The starting design is a 74-residue minibinder that rests a strand, a helix and a loop against a VTC domain-containing protein from Bacillota.

Target: MASTKTNYVFERVEKKYLLTKEKYQALLKAIEPYMAQDEYGMHTICNIYYDTPTYDLIRTSIEKPKYKEKLRLRSYGRPNKKDTVFIEIKKKYKGVVFKRRVSLTLEEAERYLNSGIKPKKENQIFKEIDYFMAFYKPIPKVYLAYDRIAYFGKADSNIRITFDHHIRSRQGDLSLGKGDYGDFLLDNNEYLMEIKVPLAMPLWLVHTLSELEIYPTSFSKYGNVYKQSLLEMRREQRCLQAY

Starting design: MKKKFSIKVGKDKLDVTIEEIPSDDPGKYSYRVTVKNSNGKEVVLDAEVPKSLAKRADKAILEFIAAFYDIFFK

In silico complex, binder last:
């Protein structure tokens, strides 16, 4: 082989950015000619993460294994007993994600996940949830909520930008119905931005991010809640042992 | 586009169809995976993979099906 031409490869990566309020406001003005806000504006996303008592699922997940799985109960807004919620099971194997969800009323979902009272309908997704519940015997561990605003490209709706604000968590009152309050993971003036593009980031956006000095970061909502929990557990152990 | 595979798990033979479906994440491919065992029982999975990993997706999907055979079919 006398010579080989290397083709340029565009890698599409979800990019996360942590913004100050000032950079957020400047970015909103800069994207306005190119991006449209979705129809529903800002909305609250609420989650209960189920895990083992010792956080085995999140602990394993942050070690970047070949295989990981998680289960969460999600609602869009604060639900009452009859409102629709979603049980979501996500499995990842060698980069391939198998994501499944079922919808139930809040009451049905809590009876199922917390007390083992199965819904009457049968399908494969409930069988997978049953296996997860039997294997891990998980309990509610973390409530996590955030306020999301979503934008899409006016010229190319496959360009998507979301802003999450007031990311908050609690480890008590672990029901979606008990309100969306919690301790903030970020400063009140900070926004977590996520950019999703199909191939390459448009030049106008690259230029805008550079001018505003907005740089990518890594951030895991549930992972950060777990790390905070570790720090609090270590402090409590030190206090008990000081006597 | 559909791709078809046959895999063996123990004494059972699985017919696997991997079909690309529309993705709600522009940086990823989404697939509908249909698995049918020798008794005619059918399981349908949805999978997604970052476009950068698409070359290995078929193998990873088949390995996953084999690893989770008991949950799906027993």
């Amino acid at each position: 082989m006398a010579s080989t031409k290397t083709n340029y490869v565009f890698e599409r990566v979800e990019k996360k950015y942590l913004l100050t309020k000032e950079k957020y406001q400047a970015l909103l003005k800069a994207i306005e000619p190119y991006m449209a806000q979705d129809e529903y504006g800002m909305h609250t996303i609420c989650n209960i993460y189920y895990d083992t008592p010792t956080y085995d699922l999140i602990r394993t997940s942050i070690e970047k294994p070949k295989y990981k799985e998680k289960l969460r109960l999600r609602s869009y807004g604060r639900p009452n007993k009859k409102d629709t919620v979603f049980i979501e099971i996500k499995k990842k194997y060698k980069g391939v994600v198998f994501k499944r969800r079922v919808s139930l009323t809040l009451e049905e979902a809590e009876r199922y996940l917390n007390s083992g009272i199965k819904p009457k309908k049968e399908n494969q997704i409930f069988k997978e949830i049953d296996y997860f519940m039997a294997f891990y015997k998980p309990i509610p561990k973390v409530y996590l909520a955030y306020d999301r605003i979503a934008y899409f490209g006016k010229a190319d709706s496959n360009i998507r930008i979301t802003f999450d604000h007031h990311i908050r968590s609690r480890q008590g009152d672990l029901s979606l119905g008990k309100g969306d309050y919690g301790d903030f993971l970020l400063d009140n003036n900070e926004y977590l931005m996520e950019i999703k593009v199909p191939l390459a980031m448009p030049l106008w956006l690259v230029h805008t991010l550079s001018e505003l000095e907005i740089y990518p970061t890594s951030f895991s909502k549930y992972g950060n809640v777990y790390k905070q929990s570790l720090l609090e557990m270590r402090r409590e152990q030190r206090c008990l042992q000081a006597y | 586009m559909k791709k078809k595979f046959s895999i063996k798990v123990g004494k059972d033979k699985l017919d696997v169809t991997i079909e690309e479906i529309p993705s709600d994440d522009p940086g990823k491919y989404s697939y509908r995976v249909t698995v049918k065992n020798s008794n005619g029982k059918e399981v349908v999975l949805d999978a997604e993979v970052p476009k950068s990993l698409a070359k290995r997706a078929d193998k990873a999907i088949l390995e996953f099906i084999a690893a989770f055979y008991d949950i799906f079919f027993k």

The binder's fourth strand pairs with the target backbone at V97, its helix covers target Y93 and F98, and its loop around P26 reaches target R160 and P198. All structures and outcomes here are computed, with no experiment behind them. Each candidate is built on, and compared with, the best so far, called the working design.

The first candidate changes I to A at position 71, where the helix leans on target Y131. With this substitution, the binder likely ranks below the starting design, which stays. No reliable pose emerges, so one can only infer that this version of the helix needs the larger hydrophobic side chain.

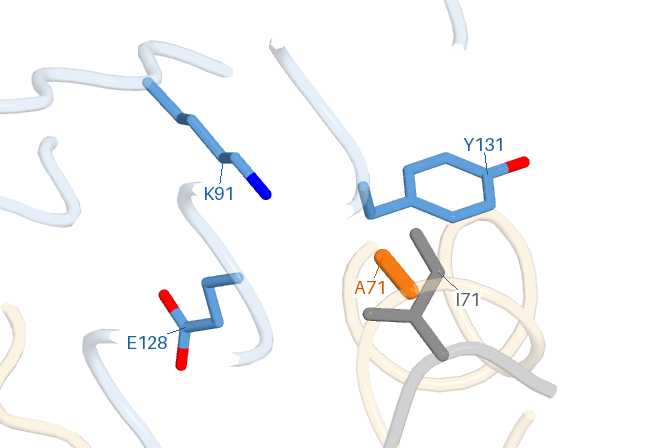
I to A at 71, with the old side chain gray, the new one orange, and target K91, E128 and Y131 blue. Throughout, dashed lines are the polar contacts of just the one model drawn; a bond that most other predictions lack is treated as absent in the text.

Next is G to K at position 10, a loop site with no lasting target contact. Per the model, this probably boosts affinity, and it joins the working design. The lysine finds no steady partner either, so the contacts do not explain the gain.

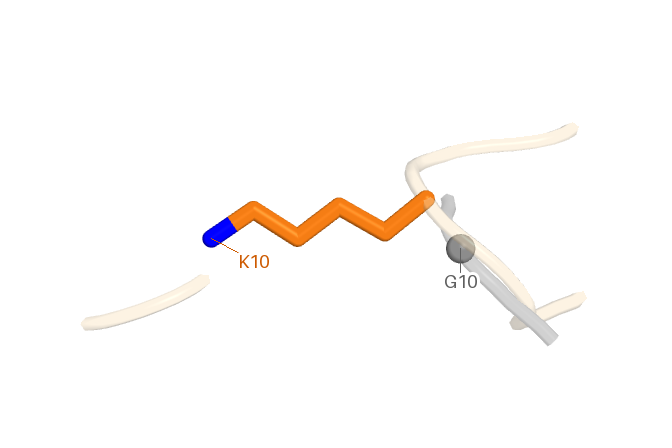
G to K at 10, with no target residue near enough to draw.

E to R at position 48 alters a strand residue that pairs with and rests against target V97 while forming a salt bridge to K99. Our model estimates that binding diminishes, so glutamate stays. Of those contacts only the backbone hydrogen bond survives, and binder I61 leaves target F98. A positive charge beside K99 is plausibly unwelcome.

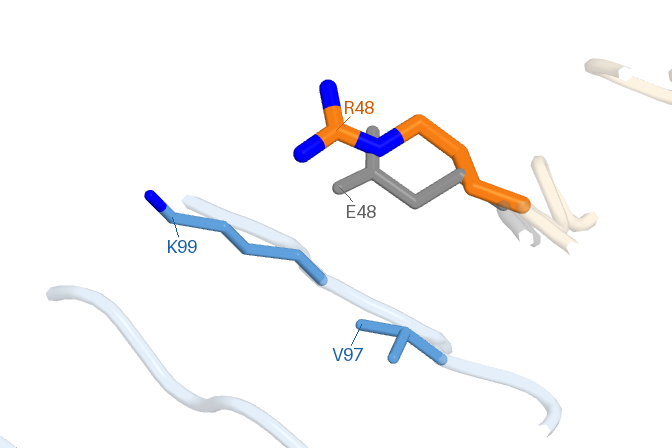
E to R at 48, with target V97 and K99.

P to Q at position 26 replaces the loop residue nestled among target N158, R160, K196, V97 and P198. Predicted affinity is greatly reduced, and proline is retained. Glutamine hydrogen-bonds to N158 and touches P198 but gives up the rest. Binder K28 gains a salt bridge to target E14, while binder D24 loses its backbone bond to R160. The rigid ring probably both fills this site and shapes the loop.

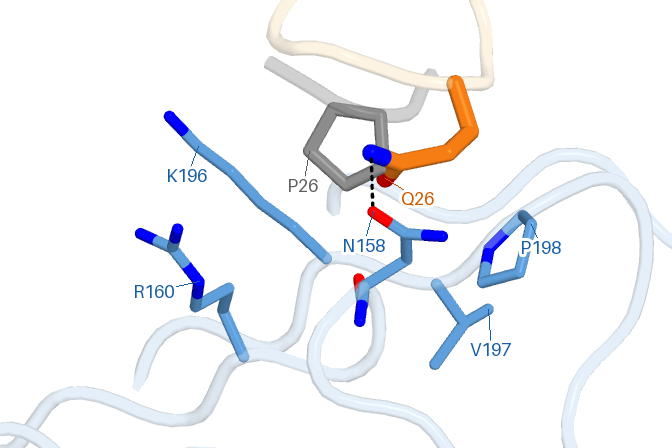
P to Q at 26, with target N158, R160, K196, V97 and P198.

The next candidate pairs D to P at position 46, which only grazes target V97 through R100, with F to N at position 68, which lies against target Y67. It likely ranks above the working design, and both substitutions carry forward. P46 meets target R100, N68 hydrogen-bonds to target K91, and binder F64 now reaches Y67. Either the strand or the helix change could be responsible.

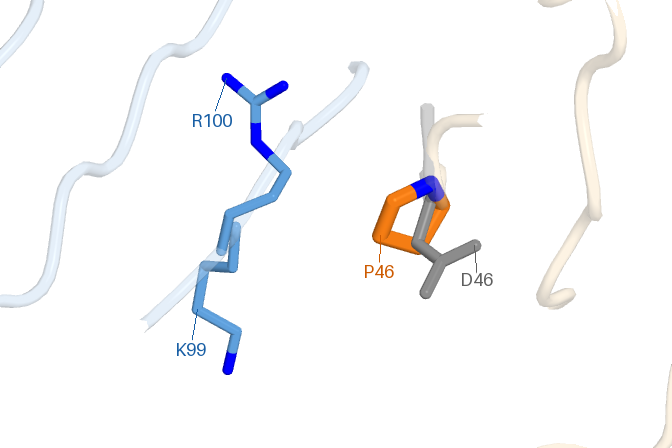
D to P at 46, with target K99 and R100.

Then come K to R at position 4, L to I at 45, A to L at 67 and I to A at 71, together. Binder K4 and A67 have no steady partners, and L45 touches target F98. I71 by now contacts target E128 and Y131, with a backbone bond to Q124. Per the model, the set probably raises affinity, and it becomes the working design.

R4 stays off the interface, I45 keeps F98, L67 gains target Y93, and A71 still touches Y131. Binder N68 adds a hydrogen bond to target Y67, and binder D70 settles against Y131. These added helix contacts may offset an alanine that was unfavorable alone, though no single substitution can be credited.

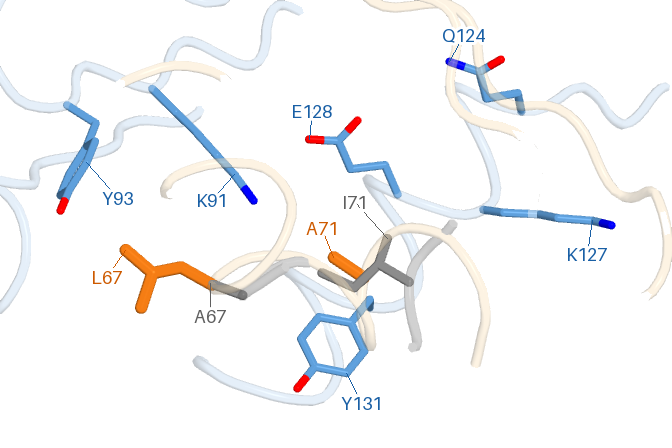
I to A at 71 and A to L at 67, with target residues including Y93, E128 and Y131.

D to I at position 70 changes one of the helix residues resting on target Y131. Our model estimates that binding falls sharply, so aspartate stays. Isoleucine hardly reaches the tyrosine, and the binder adopts a different pose. A branched, nonpolar side chain may fit this end of the helix poorly.

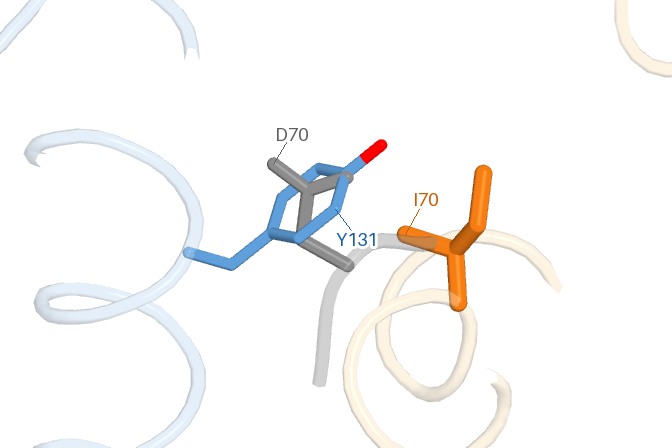
D to I at 70 near target Y131, with the old binder laid onto the new pose.

P to E at position 26 comes with I to P at position 45. The old proline contacts target N158, V97's distant counterpart V197, and P198, and the isoleucine contacts F98. Predicted affinity is much reduced, and neither is kept. The pose shifts, leaving E26 skimming target R148, R160 and K196, while P45 trades F98 for R100, Q124 and I125. Two nonpolar anchors are probably disturbed at once, and proline also removes a backbone hydrogen-bond donor from the strand.

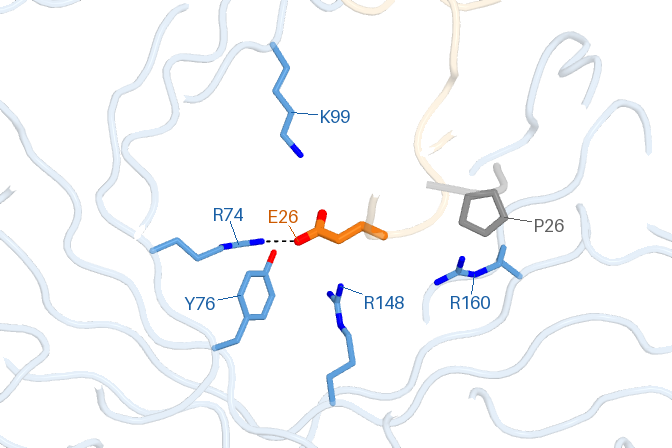
P to E at 26 near target R74, Y76, K99, R148 and R160, with the old binder laid onto the new pose.

K to Y at position 74 changes the binder's terminal residue, which has no stable partner on the target. This candidate likely ranks alongside the working design and is not adopted. Tyrosine also stays unengaged, which probably explains the indifference.

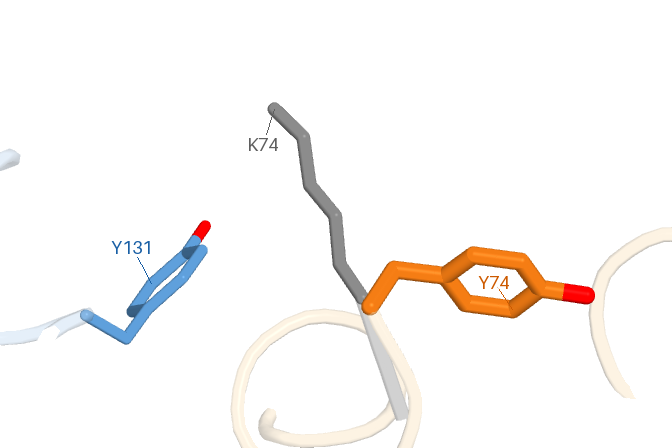
K to Y at 74, with target Y131.

Back on the strand, A to L at position 47 is combined with E to W at position 48. The alanine touches target F98, and the glutamate holds V97 and K99. Per the model, the pair probably lowers affinity, so it is dropped. L47 adds target V96, and W48 keeps V97 without the salt bridge. Other contacts reshuffle, with binder P46 leaving target R100 and binder I61 moving from F98 to V96, suggesting that the bulk disturbs an existing fit.

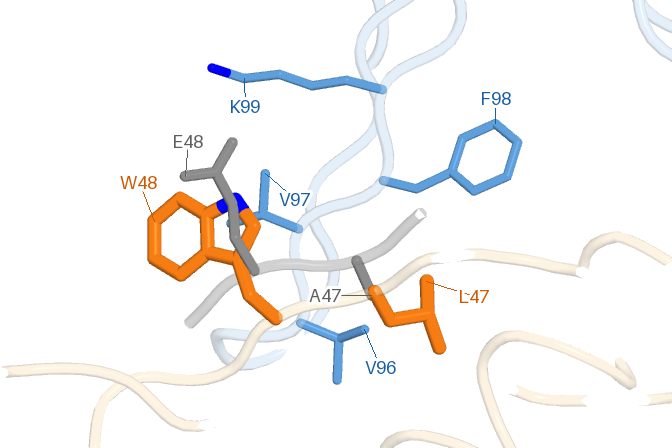
E to W at 48 and A to L at 47, with target V96, V97, F98 and K99.

I to E at position 45 replaces a strand contact with the ring of target F98. Our model estimates weaker binding, and isoleucine stays. Glutamate forms a salt bridge with target R100 but abandons F98 and sits near target E128. The new ion pair apparently cannot repay the lost hydrophobic contact and the nearby like charge.

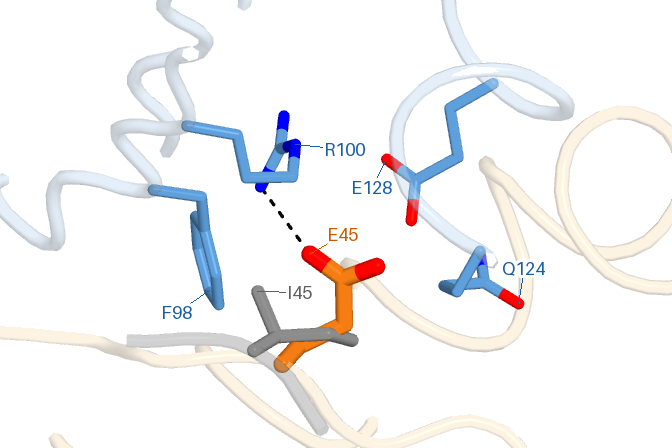
I to E at 45, with target F98, R100, Q124 and E128.

Another candidate has V to F at position 49, against target V96, and A to G at position 71, against target Y131. Expected affinity is reduced, so the working design stands. F49 keeps V96 and binder D25 gains a salt bridge to target K196, but G71 only brushes target K127, E128 and Y131. Glycine may loosen the helix, although the phenylalanine could share the blame.

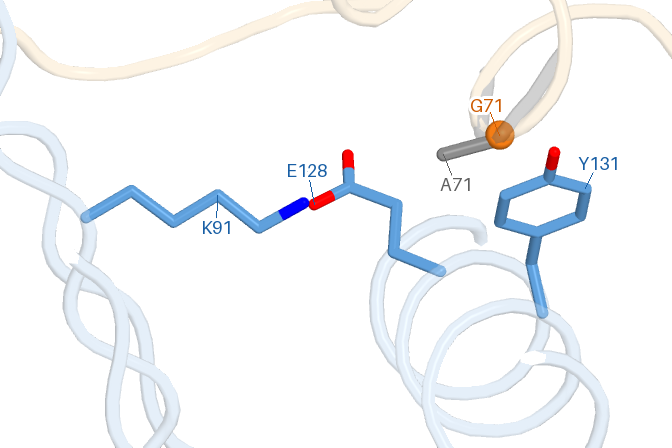
A to G at 71, with target K91, E128 and Y131.

K to Q at position 28 is tried with L to F at position 53. In the working design, the lysine forms a salt bridge with target E14, and the loop leucine just grazes target G95. The binder likely ranks lower, and both are discarded. F53 sits more firmly on G95, but Q28 has no steady partner. Losing the ion pair is a plausible cause, though it is not isolated here.

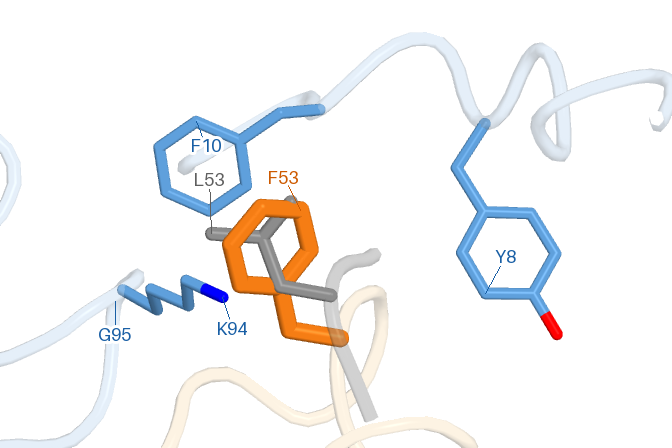
L to F at 53, with target Y8, F10, K94 and G95.

E to L at position 48 revisits the strand residue that engages target V97 and K99. Per the model, this probably leaves affinity about the same, and glutamate remains. Leucine keeps only the backbone bond to V97. The salt bridge therefore looks dispensable, and arginine's earlier penalty more likely reflects its own charge or size.

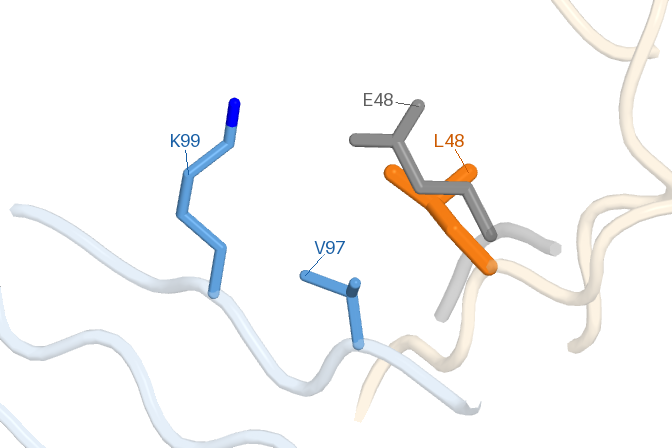
E to L at 48, with target V97 and K99.

K to R at position 28 swaps the third-strand partner of target E14. Our model estimates essentially no change in binding, so lysine stays. Arginine preserves the salt bridge, and binder D25 gains one with target K196. Either positive side chain seems to serve.

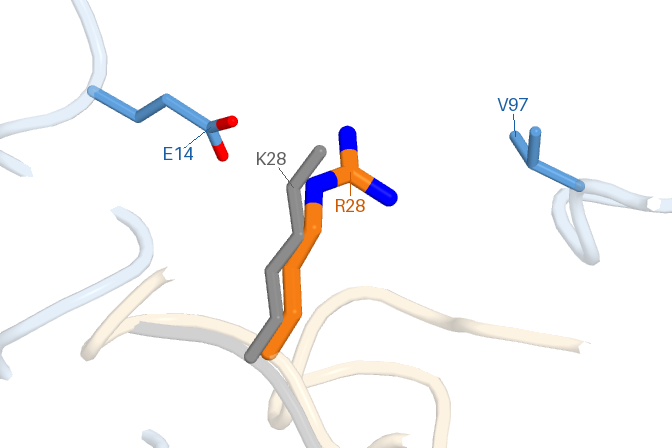
K to R at 28, with target E14 and V97.

E to Y at position 48 is paired with N to L at position 68. The glutamate contacts target V97 and K99, while the asparagine hydrogen-bonds to target Y67 and K91. Predicted affinity is reduced, and neither is adopted. Both new residues touch the same partners, but the salt bridge and the asparagine's hydrogen bonds disappear. Since leucine is tolerated at 48, those hydrogen bonds or the tyrosine's bulk are the likelier explanations.

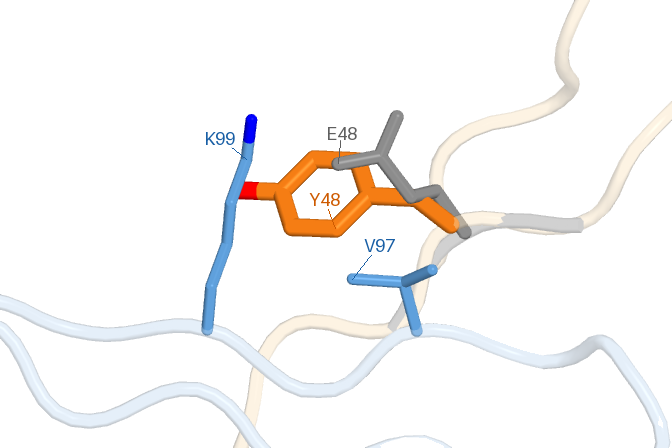
E to Y at 48, with target V97 and K99.

The best design overall carries R4, K10, I45, P46, L67, N68 and A71. It is predicted to bind far better than the start, with a confidently modelled interface.

Final design: MKKRFSIKVKKDKLDVTIEEIPSDDPGKYSYRVTVKNSNGKEVVIPAEVPKSLAKRADKAILEFIALNYDAFFK

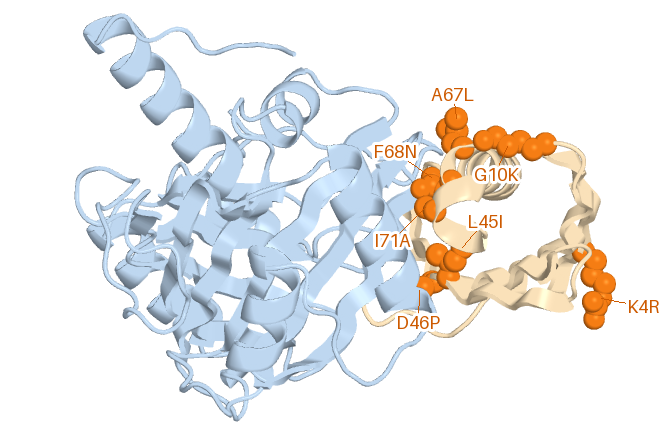
The final complex, with the target pale blue, the binder pale orange and the changed side chains as orange spheres.

For this target, the predictions favor a strand paired to target V97, with modest nonpolar side chains at binder positions 45, 47 and 49 covering target F98 and V96. Position 48 accepts glutamate or leucine. On the helix, the favored combination puts hydrophobic F64 and L67 against target Y93, polar N68 by target Y67 and K91, and D70 and A71 against target Y131. Proline is preferred at binder position 26, and probably a positive charge at 28. The predictions argue against glutamate at 45, arginine at 48 and isoleucine at 70. Less certainly, because they appear only in combinations, they also disfavor proline at 45, extra bulk at 47 through 49, leucine at 68 and glycine at 71.